# Nanobody interface review: an Enterobacterales glycosyltransferase

A tryptophan, sitting in a helix alongside a phenylalanine, marks the site that this nanobody (VHH) addresses on a glycosyltransferase from Enterobacterales. The target sequence may represent just one domain of the enzyme. All structures and binding effects here are model predictions, and experiments could show otherwise.

Target sequence: MTNSDTSDLYNNQKNIVFVITKSEVGGAQTWVSQLKFILEEKHNIFLITSETGWLTDFFEPEKVKIVPGLVSMLKPGAIFKISSALKEFNADLVISNSATAGLYSRLAKIFYRHKHIYVSHGWSCIYNGGRFEKIFCLIERFLSLLTNKVLCVSINDQYNATHVIGINADKTVVIRNSINPMEKKTSSIRNLKFCL

Starting nanobody: EVQLVESGGGLVQPGGSLRLSCAASGSTFSILIMAWYRQAPGKGRELVAGINLFGGTKYADSVKGRFTISRDNAKNTLYLQMNSLRPEDTAVYYCAFVIQRGSYGSVHLYWGQGTLVTVSS

Predicted starting complex, target first:
């Protein structure tokens, strides 16, 4: 063992669980895949999603848990299945990447306490809420109380988080570069350190 | 429109080698992730290897140590060096690129038409 470098690496290893509703290719799924490639050099990386697909191909099968209830806000049993999977993975950090995934995985803290990062890839309560926008935004505001950090993909996304939804600004961080494919590996790691 | 063209497939004896290539045509896009998939007769399509923009790689357990994925970003070309080939590697091999059009456009998955690799004595 060299001085402290090797010891620090092993002492800082975490079990990080991504939760995302769908495994088909898309912006959020691509962000998860790229971050997984970077983080797995030091950490154990797991995935919870609704079905197998493009994204699950990049994970070892034993590190994937399928929770079909993630596709619907009307499947609260998903909370129990997610908490059970988090316990099985001995999760230290959960990173949620869609509104329904974020809902169930943050509520899963009731049964399995964990550090939680919510990544907004665009606030669905604002863009897809329709006449129920205020109700969905209030739900997201409440869920922010269960959230250690909210990662926003743009300054506008952060403005919506703080001024439209009402999330505490101290919890928000802008990560523009970590979603853009032109970003460097070091930038992605630096953004995540905010939350570890 | 983006088109992917595979090449380098063929018939090879067990223990032999092949090099697959996949080139993307077109302009004004960023290729985020490049991957090789394969599909054997009667089986589902499976990931063989993937490589991201930063050179990070993922290999299926069945090909680790035998196959090497690489990319040439200047030529928008993906490679798969396949060594120590086995009969169970026989499949149609597909390249797949995750492409973002423009600086901030949406992300899409594009597939090649496939190239056949047959490993038989």
């Amino acid at each position: 063992m060299t001085n402290s470098d090797t010891s620090d690496l092993y002492n800082n290893q975490k079990n990080i669980v991504f939760v995302i509703t769908k495994s088909e290719v898309g912006g959020a799924q691509t962000w998860v895949s790229q971050l997984k490639f970077i983080l797995e050099e030091k950490h154990n990386i797991f995935l919870i999603t609704s079905e197998t697909g493009w994204l699950t191909d990049f994970f070892e099968p034993e590190k994937v848990k399928i929770v079909p209830g993630l596709v619907s806000m009307l499947k609260p049993g998903a909370i129990f299945k997610i908490s059970s999977a988090l316990k099985e993975f001995n999760a230290d950090l959960v990173i949620s990447n869609s509104a329904t995934a974020g809902l169930y995985s943050r509520l899963a803290k009731i049964f399995y306490r964990h550090k939680h990062i919510y990544v907004s890839h665009g606030w669905s309560c604002i863009y897809n809420g329709g006449r129920f926008e205020k109700i969905f935004c209030l739900i997201e505001r409440f869920l922010s109380l269960l959230t250690n950090k909210v990662l926003c993909v743009s300054i506008n996304d952060q403005y919506n988080a703080t001024h439209v939804i009402g999330i505490n600004a101290d919890k928000t961080v802008v990560i523009r570069n970590s979603i853009n494919p032109m970003e460097k590996k070091t930038s992605s790691i630096r953004n995540l350190k905010f939350c570890l | 429109e983006v088109q992917l063209v595979e090449s380098g497939g063929g018939l090879v004896q067990p223990g032999g080698s092949l090099r697959l290539s996949c080139a993307a045509s077109g302009s004004t896009f960023s290729i985020l992730i490049m991957a090789w998939y394969r599909q054997a007769p009667g089986k589902g399509r499976e990931l063989v290897a993937g490589i991201n923009l930063f050179g990070g790689t993922k290999y299926a357990d069945s090909v680790k140590g035998r196959f090497t994925i690489s990319r040439d970003n200047a030529k928008n070309t993906l490679y798969l060096q396949m060594n120590s080939l086995r009969p169970e590697d026989t499949a149609v091999y597909y390249c797949a690129f995750v492409i973002q059009r423009g600086s901030y456009g949406s992300v899409h998955l594009y597939w090649g038409q496939g190239t056949l690799v047959t490993v038989s004595s």

Numbering runs sequentially along each chain and follows no antibody scheme. Mutations are always in the binder, and each variant is built on and compared with the reference, the best design up to that point.

## 1. K58Y

K58Y, in CDR2, is computed to be unfavorable, so the starting design remains the reference. The lysine lies against target F37 and F58 and forms a salt bridge with target E60. Tyrosine keeps both aromatic contacts but has no charge to offer, which probably accounts for the loss.

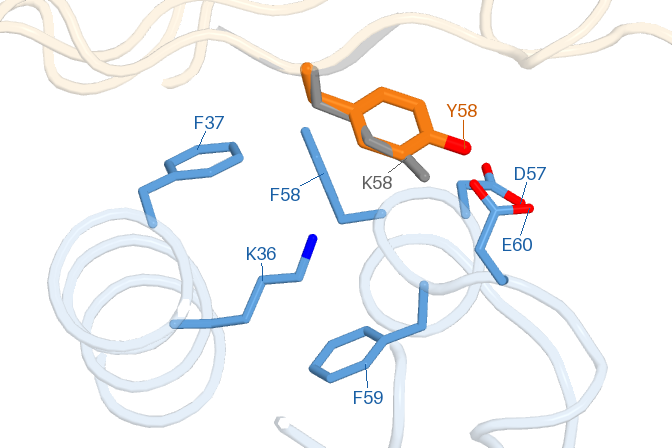
K58Y near target F37, F58 and E60, with the old side chain in gray, the new one in orange and target residues in blue. Here and below, any dashes link polar atoms that lie close in one sampled model; only those that persist from model to model count as bonds in the text.

## 2. S103G

S103G, in CDR3, is predicted to be advantageous and becomes the reference. Neither serine nor glycine makes lasting contact with the target, but the neighboring binder Y104 now packs against target H121 and hydrogen bonds to it. Glycine's backbone freedom may let the loop bring that tyrosine into place.

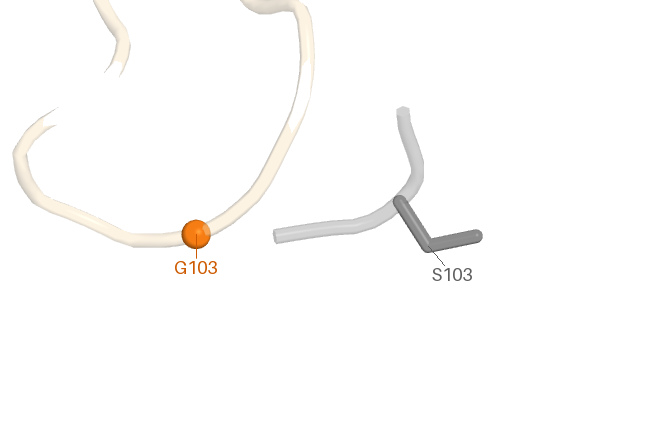
S103G, with the old binder laid onto the new pose and no target residue close enough to draw.

## 3. G50Y

The CDR2 mutation G50Y is strongly inferior by the score and is dropped. Glycine only grazes target F58. With tyrosine the model cannot place the binder reliably, so there are no new contacts to explain the result.

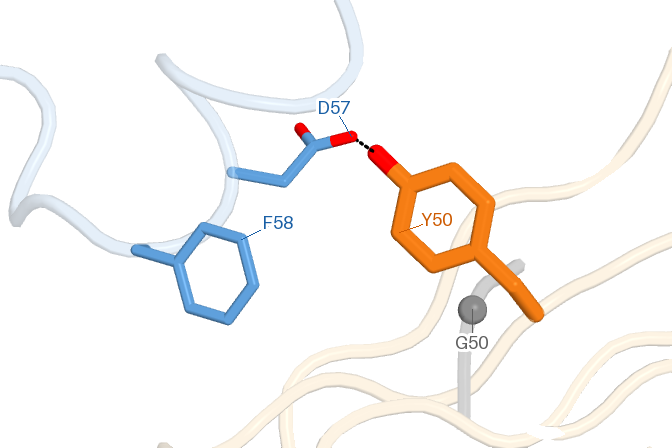
G50Y beside target D57 and F58.

## 4. G56S

G56S, also in CDR2, is computed to be unfavorable and is not kept. Serine turns a glancing contact with target F37 into real packing. A small polar group may be a poor partner for that ring, but the contacts alone do not explain the decline.

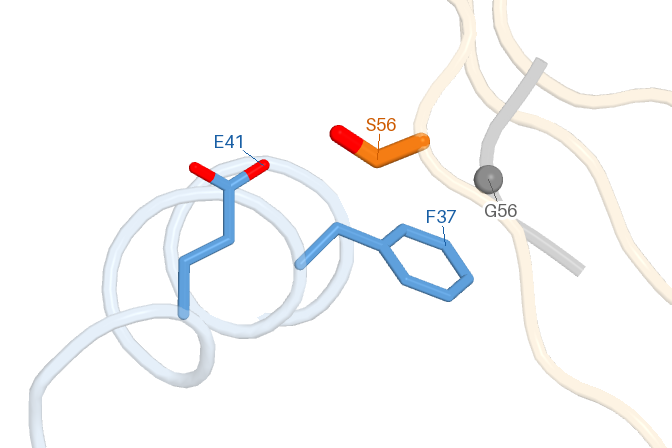
G56S with target F37 and E41.

## 5. I33E, F54D, V107H and H108K

Together, I33E, F54D, V107H and H108K are predicted to be severely damaging, and the reference stands. In the reference, CDR1's I33 rests on target W54 and F58, CDR2's F54 on target M182, and CDR3's V107 on target G26 and G27. Binder H108 has no persistent partner.

The variant yields no dependable pose. Exchanging three nonpolar contacts for charged or polar groups plausibly carries a high desolvation cost, though no single mutation can be blamed.

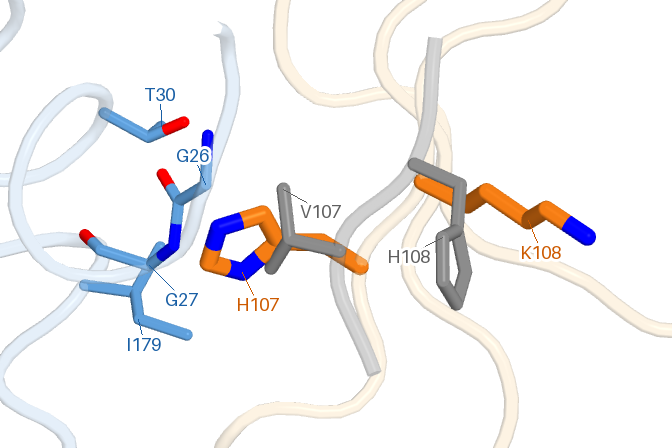
V107H and H108K near target G26, G27, T30 and I179, with the variant laid onto the earlier design's pose.

## 6. L32I, N52I, Y104L and L109A

The combination of L32I, N52I, Y104L and L109A is far inferior by the score and is discarded. It alters contacts in all three CDRs: binder L32 with target T30 and I179, binder N52 with target F37, binder Y104 with target G27, H121 and I179, and binder L109 with target V25 and W54.

The model settles on no binding mode. Leucine cannot reproduce the tyrosine's side-chain hydrogen bonding, and alanine has little of leucine's reach, but the individual costs cannot be separated.

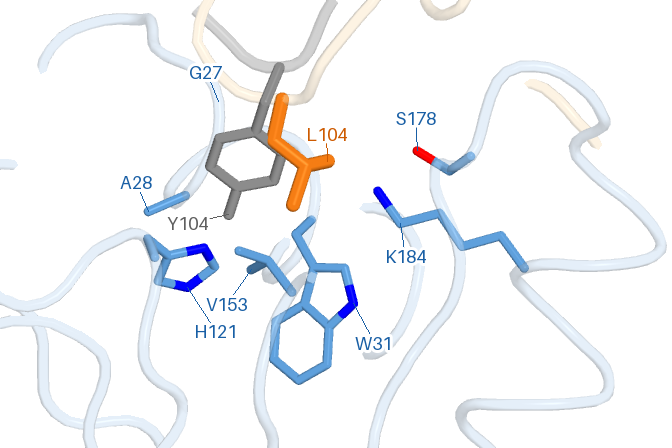
Y104L among target G27, W31, H121 and V153.

## 7. L53S and G56L

The CDR2 pair L53S and G56L is computed to be favorable, and both are carried forward. Position 53 only brushes the target with either residue, while the new L56 packs against target F37 and I38. Binder N52 and the backbone of binder L32 gain hydrogen bonds to target Q34, and L32 also meets target N180.

Leucine may cover this hydrophobic helix face better than glycine or the serine tried earlier. The smaller residue at 53 could also help the loops settle, so the credit belongs to the pair.

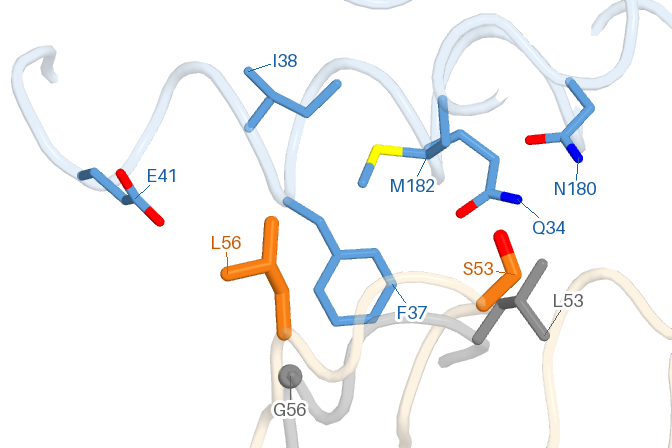
L53S and G56L with target Q34, F37, I38 and N180.

## 8. G50W, N52M, F54E and V107S

G50W, N52M, F54E and V107S are jointly predicted to be damaging and are not adopted. Binder W50 packs on target F37 and F58, and binder K58 gains a salt bridge with target E40. However, M52 touches target Q34 without the asparagine's hydrogen bond, E54 gives up target M182 and K185, and S107 retains only target G26, losing G27 and I179. In CDR1, L32 loses its links to target Q34 and N180, and I33 leaves Q34.

These losses apparently outweigh the gains. Since tryptophan is accommodated at position 50 here, size alone is unlikely to explain the G50Y result.

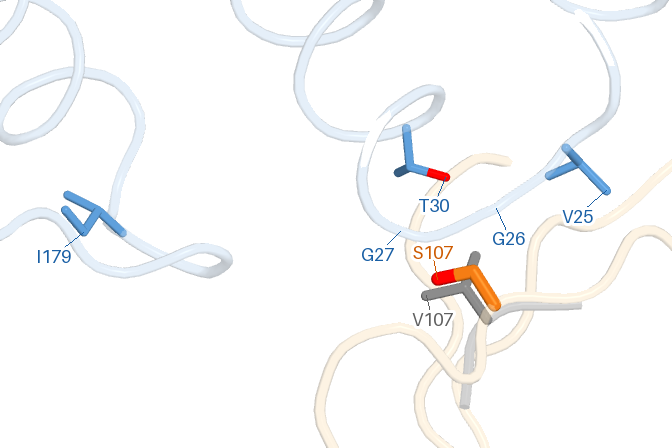
V107S near target G26, G27 and I179.

## 9. N52D

N52D is inferior by the score, leaving the reference unchanged. Aspartate still contacts target F37, but the hydrogen bond to target Q34 disappears. Binder L32 also loses its contacts with target Q34 and N180, and binder V107 comes away from target I179. Aspartate matches asparagine in shape but adds a charge and lacks the amide donor, which may unsettle the network around Q34.

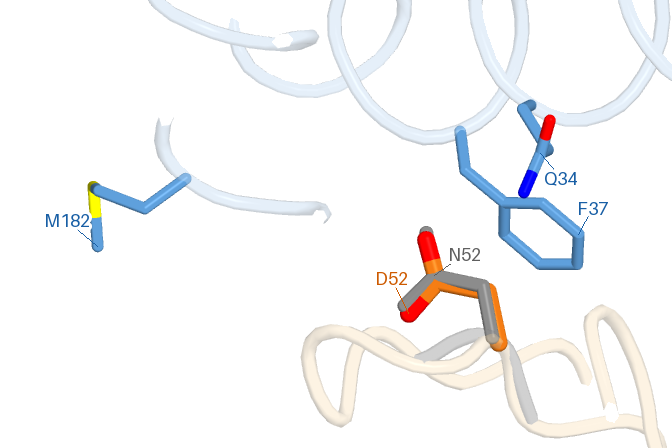
N52D with target Q34, F37 and M182.

## 10. N52R

N52R is computed to be highly unfavorable and is set aside. The asparagine sits against target Q34 and F37, whereas arginine gives no trustworthy pose. Taken with N52D, this suggests that the position accepts neither charge well, and arginine's length may add to the difficulty.

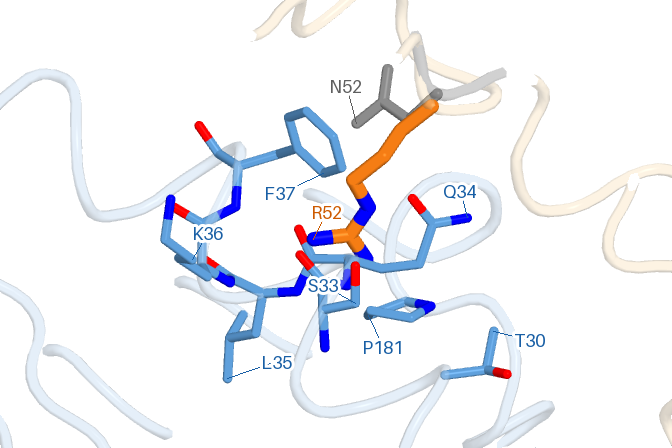
N52R near target Q34 and F37, with the variant laid onto the earlier design's pose.

## 11. L109T

In CDR3, L109T is predicted to be very damaging, so leucine stays. It packs against target V25 and W54, and with threonine the model finds no convincing complex. A shorter, partly polar side chain probably covers this hydrophobic patch poorly. As a single mutation, it points directly to the importance of position 109.

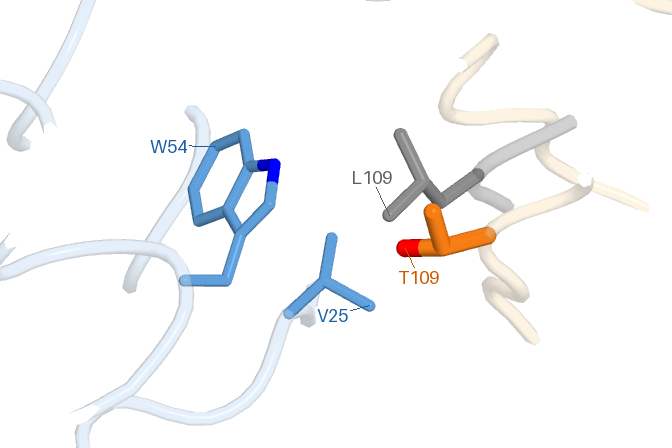
L109T beside target V25 and W54.

## 12. L32I, N52S, L56Q and S106D

The variant carrying L32I, N52S, L56Q and S106D is superior by the score and becomes the reference. Binder I32 packs on target T30 and Q34, giving up the backbone hydrogen bond and the N180 contact. Binder S52 keeps target F37 but does not bond to target Q34, a role that binder S53 now takes. Binder Q56 loses target I38, stays on F37 and gains a hydrogen bond to E41. Position 106, in CDR3, has no stable contact before or after.

Glutamine seems suited to this border between an aromatic and an acidic residue, although no mutation is isolated. L32I also appeared in variant 6, so it is evidently not harmful in every context.

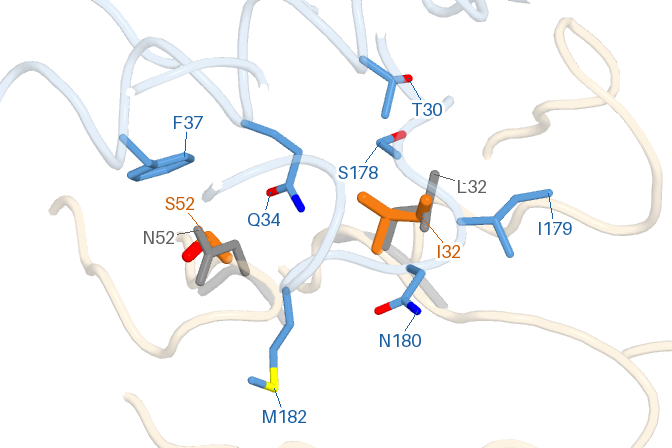
L32I and N52S with target T30, Q34, F37 and N180.

## 13. F54N and L109I

F54N with L109I is computed to be strongly unfavorable, and neither is kept. Binder F54 packs against target I38, M182 and K185, whereas asparagine merely skims target F37, I38 and E41. Binder I109 holds target V25 but loses W54, perhaps because isoleucine branches closer to the backbone. A new contact between binder S53 and target M182 does not compensate, and either mutation could dominate the loss.

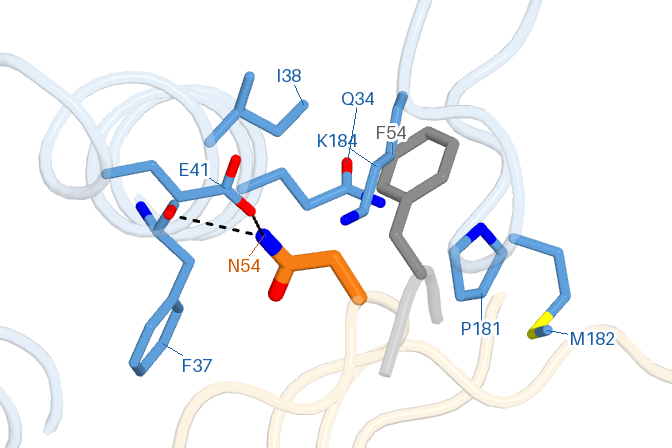
F54N among target F37, I38, E41 and M182.

## 14. I33P

I33P, in CDR1, is markedly inferior by the score and is rejected. Isoleucine spans target Q34, W54 and F58, while proline makes only faint contact with W54. The pose shifts, separating binder L47 from target D57, binder F54 from target M182, and binder K58 from target F37. Proline's shorter reach and constrained backbone may both contribute, suggesting that I33 helps seat the whole nanobody.

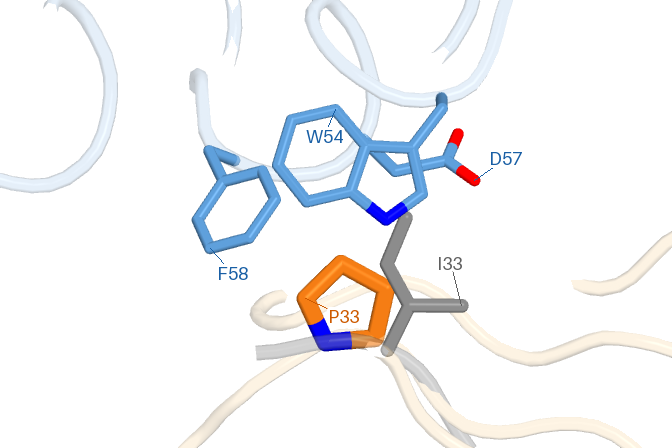
I33P near target W54, D57 and F58, with the old binder laid onto the new pose.

## 15. F54L and T57V

The CDR2 mutations F54L and T57V are predicted to be tolerated, with essentially no change, so the reference is retained. Leucine keeps target I38 and trades M182 and K185 for P181. Binder position 57 lightly touches target F37 with either residue. Hydrophobic bulk at binder position 54 therefore seems to matter more than an aromatic ring.

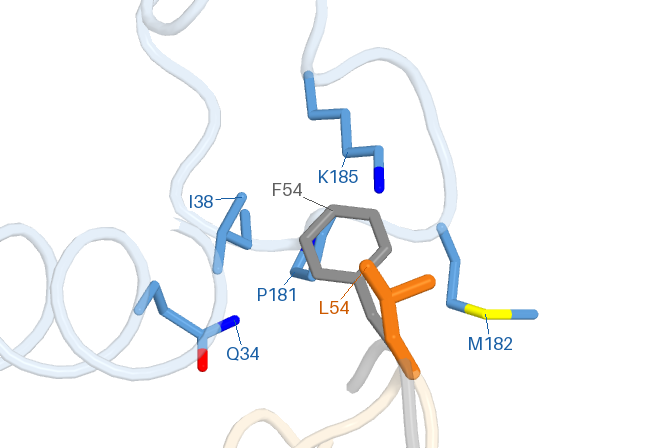
F54L with target I38, P181, M182 and K185.

## 16. S52D and L109A

S52D plus L109A is computed to be deeply unfavorable and is not carried forward. Binder D52 still meets target F37, but A109 reaches neither V25 nor W54 on the target. Hydrogen bonds also vanish from binder Y37 to target D57, binder S53 to target Q34, and binder Q56 to target E41. The result agrees with earlier changes at both positions, though it cannot apportion the damage.

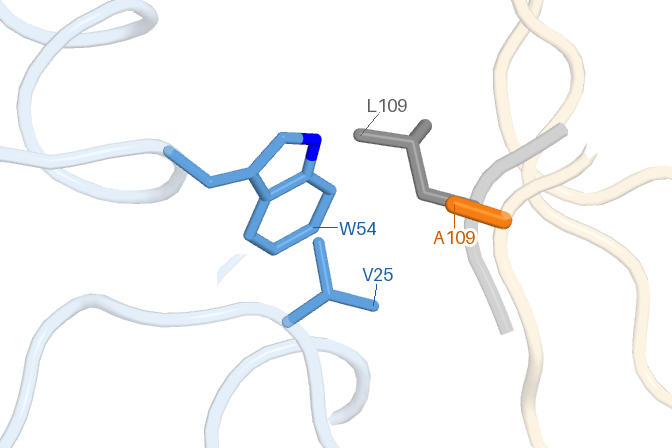
L109A beside target V25 and W54.

## The resulting design

Variant 12 is the best overall, far superior to the start by the score and with a confidently predicted interface. It carries L32I, N52S, L53S, G56Q, S103G and S106D.

Final nanobody: EVQLVESGGGLVQPGGSLRLSCAASGSTFSIIIMAWYRQAPGKGRELVAGISSFGQTKYADSVKGRFTISRDNAKNTLYLQMNSLRPEDTAVYYCAFVIQRGGYGDVHLYWGQGTLVTVSS

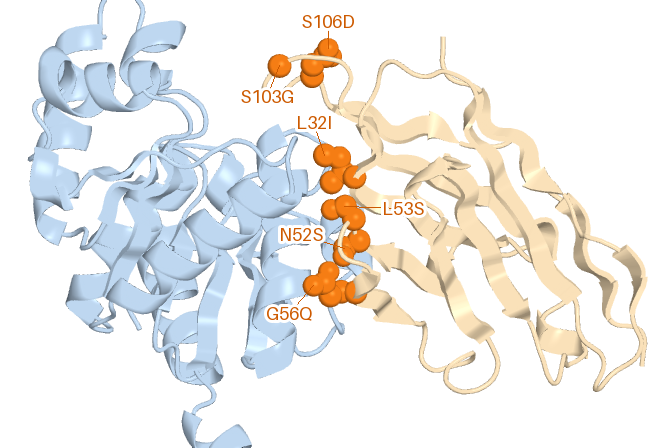
The whole final complex, with the target in pale blue, the binder in pale orange and side chains that differ from the start as orange spheres.

## What this target wants

The predictions favor hydrophobic coverage around target W54. Binder I33 spans that tryptophan and target F58, while binder L109 and V98 pack against it and target V25. Leucine is the only residue at 109 that fares well. Binder position 54 appears to need a large nonpolar side chain, phenylalanine or leucine, against target I38 and its surroundings.

Around this core, the model favors lysine at binder 58 for target E60, and glycine at binder 103, which accompanies binder Y104's engagement of target H121. The best design also pairs serine at binder 53 with target Q34, and glutamine at binder 56 with target F37 and E41, though these arrive alongside other mutations. Framework residues Y37 and L47 meet target D57 but are never varied, and neither is binder D61, which sits close to the like charge of target E60.

The predictions argue against charge at binder 52, where a small neutral residue serves, and against proline at 33, tyrosine at 50 and serine at 56. Above all, they disfavor shortening the hydrophobic side chains at binder 33 and 109, and every variant that makes position 33, 54 or 109 polar is computed to bind less well.